# Side-chain edits to a minibinder against a sensor histidine kinase

The starting design was a 90-residue minibinder whose two helices lay across strands and adjoining loops of a sensor histidine kinase from Streptosporangiaceae. All structures and binding effects described here were predicted by computation, and none is an experimental finding.

Target sequence, possibly a single domain: LAPQPCLARLDDLVDQMRAAGLDVRLNVEGEPVPLPAGLDLSAYRIVQEALANTLRHAGPTGVGVTIAYRPRVLSLEILDQGPRVGRTGHGGGAGHGLIGMRERVALFQGRLSTGPLPGGGYGVRVTLPLAARVRPGEVVT

Starting design: DLEEDLKVALEDLRWVIGIFVLSMMYYKEQFEKIRKKAEEGDENAEKEAEELAKEMEDQIKEYKKAFEDTLKAIEEVLEEMEEEEEEEEQ

Co-folded model of the target and the binder:
């Protein structure tokens, strides 16, 4: 009976991450449309894993999340600001949860681009192809 | 719609290039920190530089894969567009 995680519930995820110390800024571009359930869940998990990686590697910091609904793709971008003070980590993203993310992206024949950023941050960009057009606001079962 | 597929692949190409540039700037920052340690007499600075260089090489391999995947997507769309034009002429 508990709701399945999905992109419509991202505000709940963001609230949880803010309670854990992340300064999350969420931007949604384009008109949100219903997505196939497997794709929706995978996109949610990708964002969740990216935010969890930020908290694990950088601790409390700023992170921007952008979800872009395009006619034939869903794009995800997560950019964090890296450790604030006193943390000495290699911000190179050496396999810290990215294996699961690569597997999820591959399931949908998507594209993944990641890497460390100046100042010790990390960037993640994912493009997930959509199987079919879905009209804005239409519910798909 | 092949035009939309091409537009998305070109946007992905832009992101791949942007992430590469930003990541190289990150490595520049880290090498400069190591250089300062060497100037202060840190005996481990050279080893740290070698380890960072290996990390950078691994990142470059990931960049090449992302770049090649994106270029392949662009080529496939362009080939499909040419095939549609040839069929319409016949």

The first helix supplied most of the interface. At one end, binder Asp5, Glu11 and Asp12 formed salt bridges with target arginines. Further along, binder Ile19, Leu22, Ser23 and Tyr26 gathered around the target segment from Gly115 to Gly120. On the second helix, binder Gln59 hydrogen-bonded to the backbone of target Thr114, and binder Glu62 paired with target Arg102. Each trial edited the best design so far, termed the template.

## 1. W15Y, I19Q and Y26L

Binder Trp15 rested against target Arg125, Ile19 against target Gly115 and Leu117, and Tyr26 against target Pro116, Leu117 and Gly120. W15Y, I19Q and Y26L, when placed in the template, shifted predicted binding unfavorably and were discarded. The variant could not be placed reliably on the target. Reduced aromatic and nonpolar surface was a plausible cause, although no single edit could be blamed.

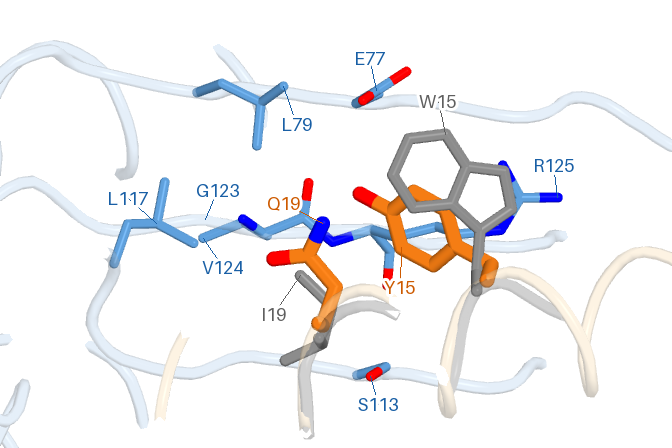
W15Y and I19Q laid onto the earlier design's pose near target Leu117 and Arg125, with old side chains gray, new ones orange and target residues blue. Here and below, any dashes link polar atoms that lie close in one sampled model; the discussion ignores those that don't recur across predictions.

## 2. Y26W

This edit enlarged binder Tyr26, which lay against target Pro116, Leu117 and Gly120. Set against the template, the Y26W variant was a weaker predicted binder and was dropped. Its bound arrangement was uncertain, but the result suggested that aromatic character was insufficient, perhaps because the larger indole fitted this turn poorly.

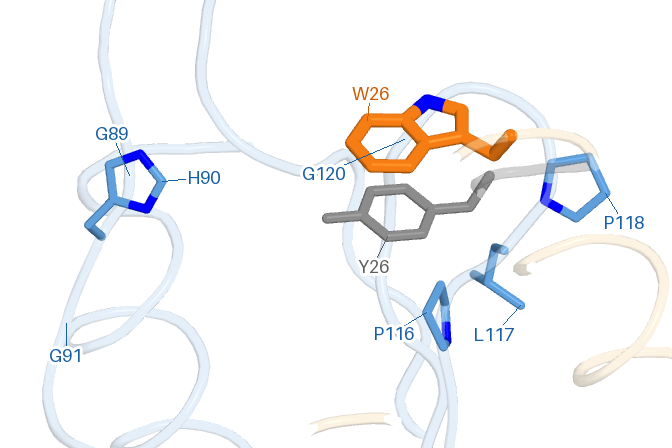
Y26W beside target Pro116, Leu117, Pro118 and Gly120.

## 3. L22I

Binder Leu22, in contact with target Leu117 and Pro118, was exchanged for its isomer. L22I amounted to a predicted setback, and the template stood. No dependable complex emerged. Isoleucine is similarly hydrophobic but branches nearer the backbone, so shape or helix preference probably mattered.

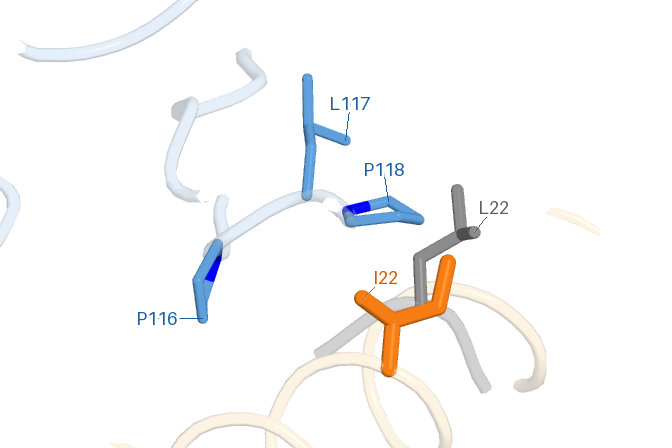
L22I beside target Pro116, Leu117 and Pro118.

## 4. K65R

Binder Lys65, on the second helix, had no persistent contact with the target. For K65R, the computed call was far better, and the variant became the template. The new arginine lay close to target Arg102, a meeting of like charges that did not itself explain the gain. Guanidinium groups can stack when nearby carboxylates offset their charge, and binder Glu62 may have allowed this.

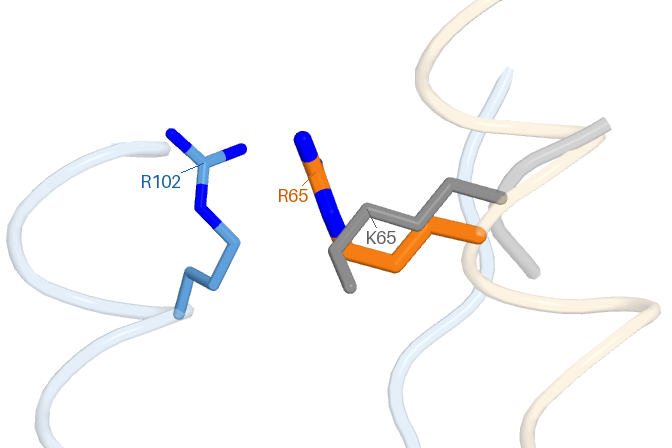
K65R beside target Arg102.

## 5. L22E and R65Q

Binder Leu22 covered target Leu117 and Pro118, while binder Arg65 neighbored target Arg102. Introducing L22E and R65Q shifted predicted binding very unfavorably, and neither was kept. Glu22 retained only target Pro118, and Gln65 had no lasting partner. Elsewhere, binder Ile19, Met25 and Glu29 lost their respective contacts with target Leu117, Pro118 and Gly119. A charge on this nonpolar patch may have loosened the whole turn, though removing the arginine could also have contributed.

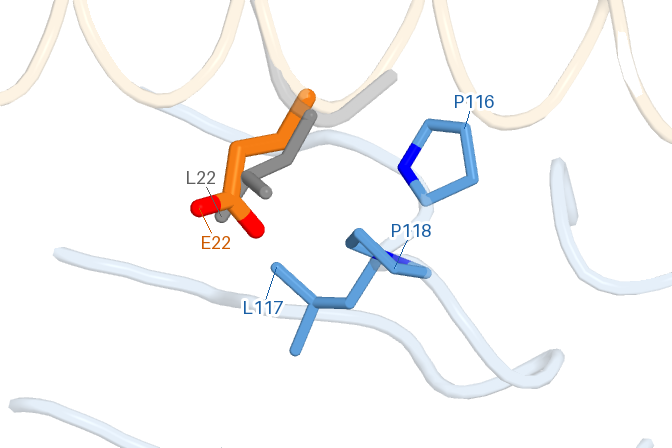
L22E beside target Pro116, Leu117 and Pro118.

## 6. Y26L and D69L

Leucine replaced both binder Tyr26, at the target's Pro116 turn, and binder Asp69, which grazed target Arg111. The variant was predicted to be a far weaker binder than the template and was rejected. Its position on the target was unresolved. Loss of the ring, or of an acid near target arginines, could have been responsible.

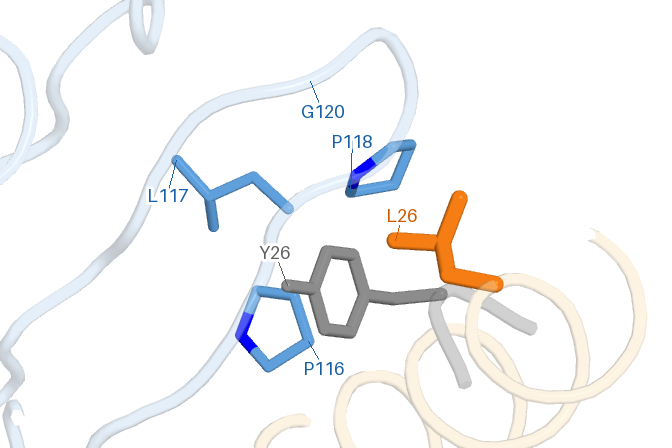
Y26L with target Pro116, Leu117, Pro118 and Gly120.

## 7. E4R

This edit reversed the charge of binder Glu4, which sat against target Pro71. In the predictions, E4R was a large setback and was not retained. The variant had no well-defined placement. Repulsion was the likely reason, since target Arg70 and Arg72 flank that proline.

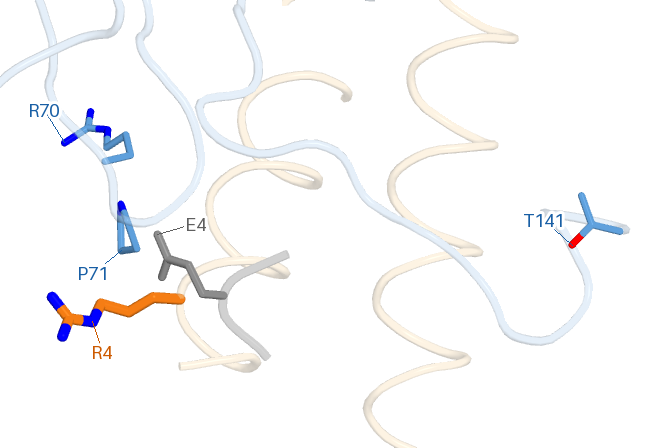
E4R near target Arg70 and Pro71.

## 8. I19M and A66S

Binder Ile19 contacted target Gly115 and Leu117, and binder Ala66 contacted target Ser113. The computed verdict on I19M with A66S was no appreciable difference, so the template was unchanged. Met19 preserved the isoleucine's contacts, while Ser66 hydrogen-bonded to target Ser113 and the backbone of target Leu112. Those bonds may only have repaid the cost of removing water from the hydroxyl, although opposing effects of the two edits were also possible.

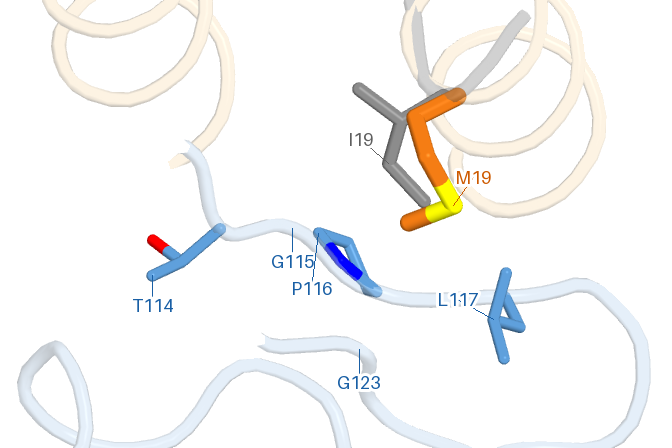
I19M beside target Gly115 and Leu117.

## 9. V8Y, W15Y and Y26F

Binder Val8 touched target Val73, Trp15 spanned target Ser113 and Gly123 to Arg125, and Tyr26 met the target's Pro116 turn. Placed in the template, V8Y, W15Y and Y26F moved predicted binding sharply in the unfavorable direction and were set aside. Without a trustworthy complex, crowding at position 8, a smaller ring at 15 and the missing hydroxyl at 26 all remained candidate causes.

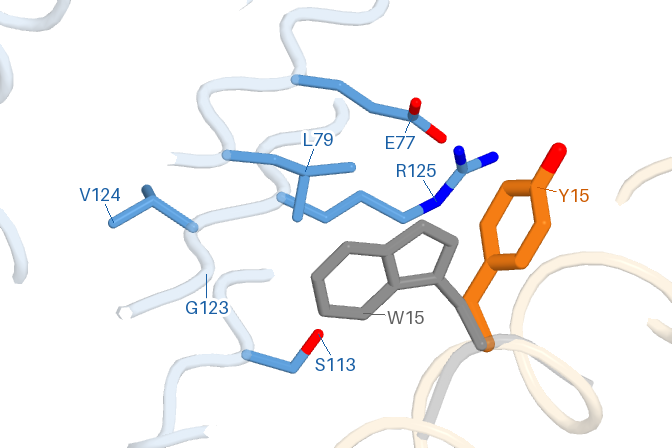
W15Y laid onto the earlier design's pose near target Glu77, Ser113 and Arg125.

## 10. I19E and L22G

Binder Ile19 and Leu22 shared target Leu117 and reached target Gly115 and Pro118, respectively. Compared with the template, the variant carrying I19E and L22G was a much weaker predicted binder and was abandoned. Its contacts could not be assigned. The edits probably stripped nonpolar cover from target Leu117, and glycine may also have destabilized the helix.

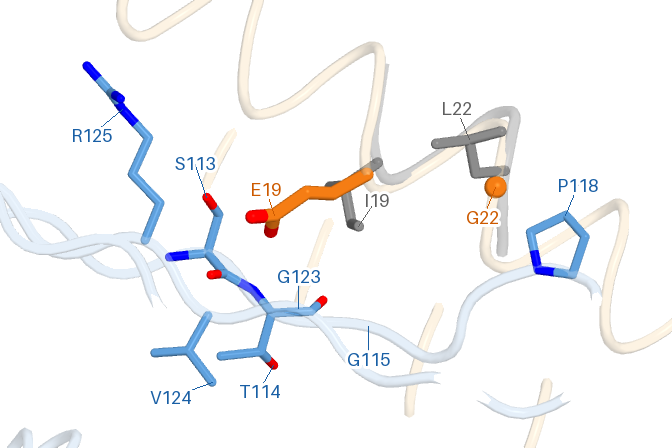
I19E and L22G laid onto the earlier design's pose near target Gly115 and Pro118.

## 11. R14Q and V16A

Binder Arg14 had no regular target partner, and binder Val16 only brushed target Ser113. Together, R14Q and V16A were a predicted improvement and entered the template. Gln14 and Ala16 engaged the target no more than their predecessors, so the contacts left the gain unexplained. Alanine's helix preference, or less positive charge near an arginine-rich surface, may have helped.

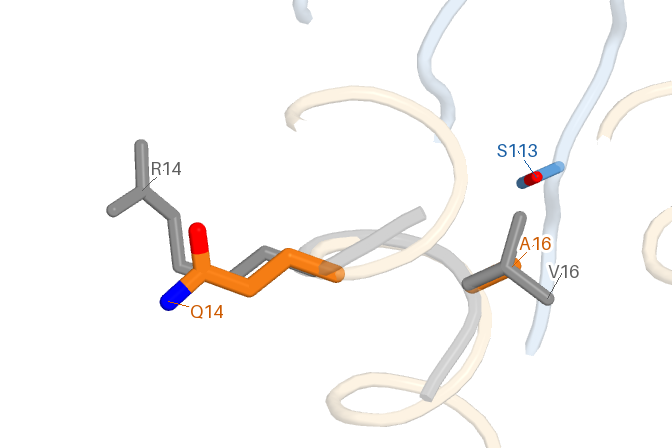
V16A and R14Q with target Ser113.

## 12. V8I, E11L and A66Q

Binder Val8 met target Val73, Glu11 formed a salt bridge with target Arg70, and Ala66 abutted target Ser113. For V8I, E11L and A66Q, the computed call was far worse, and none was adopted. No reliable binding mode was found. The loss of the acid, or added bulk at either of the other positions, could account for this.

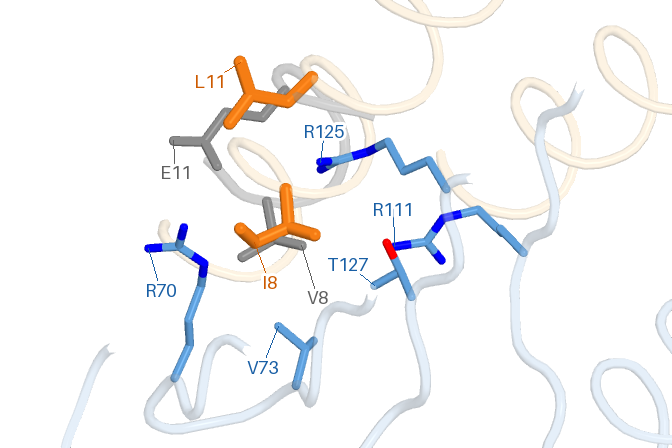
V8I and E11L near target Arg70 and Val73.

## 13. E11A and E87D

Binder Glu11 paired with target Arg70, whereas binder Glu87, near the chain's end, made no sustained target contact. E11A and E87D, once in the template, shifted predicted binding very unfavorably and were discarded. Ala11 merely skimmed target Arg125, and Asp87 remained unengaged. Binder Glu4 also lost its salt bridge to target Arg70, and binder Lys7 no longer lay near that arginine. These changes pointed to E11A as the likelier cause, though it was not tested alone.

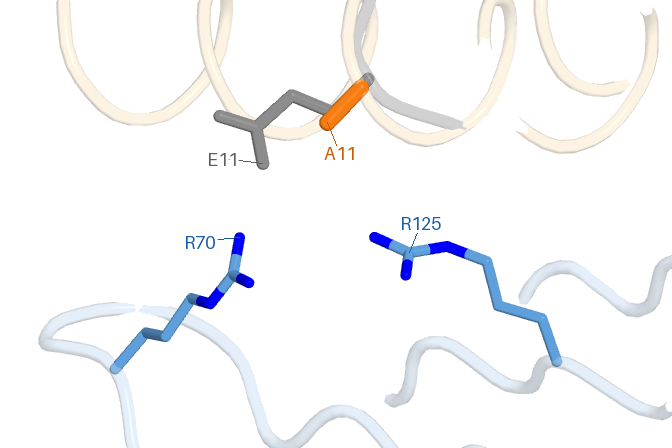
E11A with target Arg70 and Arg125.

## 14. A66L

This edit enlarged binder Ala66, which faced target Ser113 at close range. The A66L variant was modelled as a far weaker binder than the template and was dropped. It could not be positioned with confidence. Limited room against the target strand would fit this result, the tolerance of serine in trial 8 and the decline of the glutamine-bearing variant in trial 12.

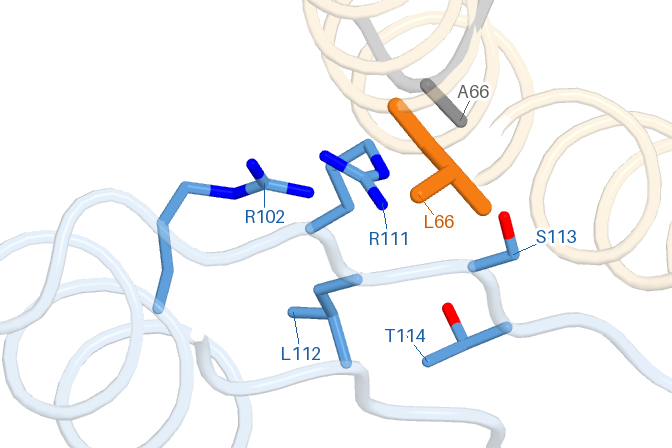
A66L laid onto the earlier design's pose near target Leu112, Ser113 and Thr114.

## 15. E55D, M56Q and Y63Q

Binder Glu55 hydrogen-bonded to the backbone of target Gly91, Met56 had no consistent target contact, and Tyr63 lightly touched target Thr114 to Pro116. Taken together, E55D, M56Q and Y63Q were a predicted improvement and were carried forward. Asp55 gave up the hydrogen bond and only grazed target Gly93 and Ala94, Gln56 remained without a partner, and Gln63 hydrogen-bonded to the backbone of target Thr114. That bond to a strand may have been worth more than one to a glycine-rich loop, but the edits were not separated.

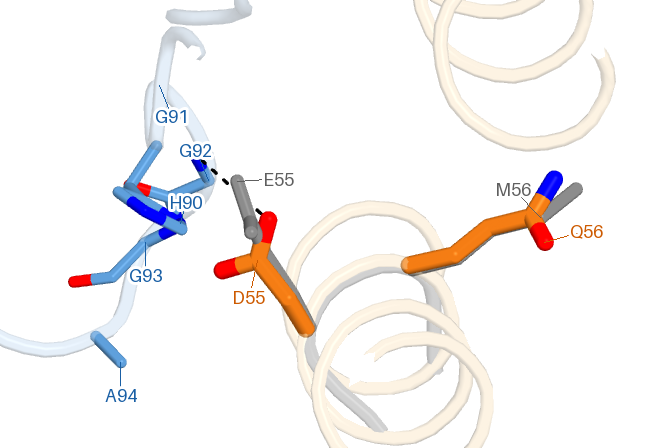
E55D and M56Q near the target loop from His90 to Ala94.

## 16. Y26L

Binder Tyr26, still against target Pro116, Leu117 and Gly120, was changed to leucine with no accompanying edit. The computed verdict on Y26L was far worse, and the tyrosine stayed. Leu26 reached only target Pro116. Binder Ser23 lost its hydrogen bond to that proline's backbone, and binder Ile19 and Met25 lost contact with target Leu117 and Pro118, respectively. Tyrosine therefore appeared to seat the whole turn against the helix.

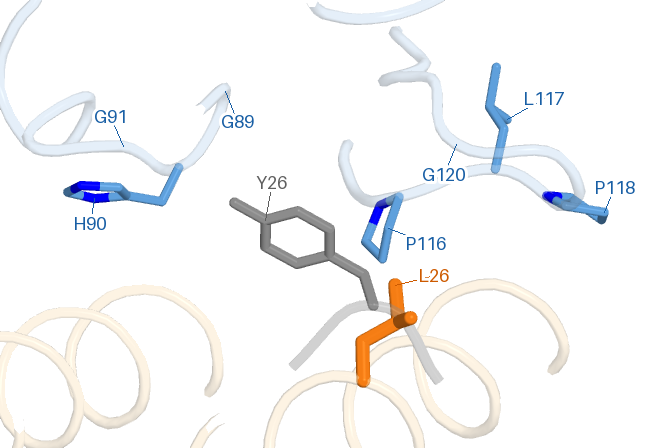
Y26L with target Gly89 to Gly91, Pro116, Leu117 and Gly120.

## The final design and the target's preferences

The best design was the variant from trial 15, which carried R14Q, V16A, E55D, M56Q, Y63Q and K65R. It was predicted to bind far better than the starting design, with a confidently modelled interface.

Final design: DLEEDLKVALEDLQWAIGIFVLSMMYYKEQFEKIRKKAEEGDENAEKEAEELAKDQEDQIKEQKRAFEDTLKAIEEVLEEMEEEEEEEEQ

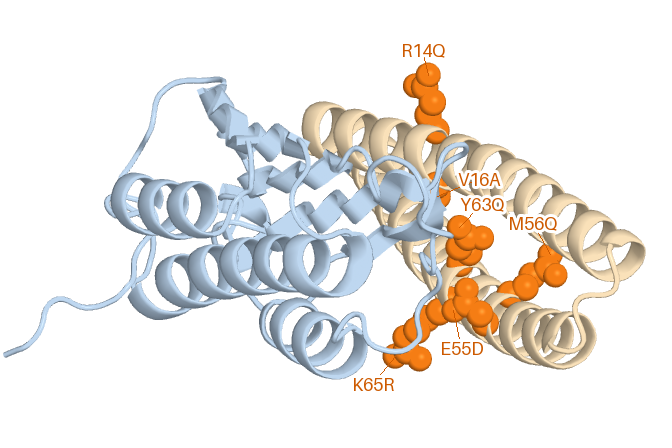
The final complex, with the target pale blue, the binder pale orange and side chains that differ from the start shown as orange spheres.

At the target's Gly115 to Gly120 segment, the predictions favored closely fitted, largely nonpolar side chains: tyrosine at binder position 26, leucine at 22, and isoleucine or possibly methionine at 19. Even the conservative edits Y26W and L22I were disfavored, as were variants with polar or charged residues at 19 or 22. Binder Trp15 lay across the neighboring strands and hydrogen-bonded to target Glu77 in the final model. Both it and binder Val8 appeared worth keeping, although neither was edited alone.

Near target Arg70 and Arg72, the predictions favored glutamate at binder positions 4 and 11, and disfavored variants that reversed or removed those charges. Binder Asp5 and Asp12, never edited, supplied further salt bridges to the target's arginines.

On the second helix, the predictions favored a small residue at 66, avoiding bulk against target Ser113, and arginine at 65. In the final model that arginine lay against target Arg102, which also paired with binder Glu62 and Asp69. Glutamine at 63 suited the backbone of target Thr114, although the evidence for it, as for the edits at 14, 16, 55 and 56, came only from combined changes.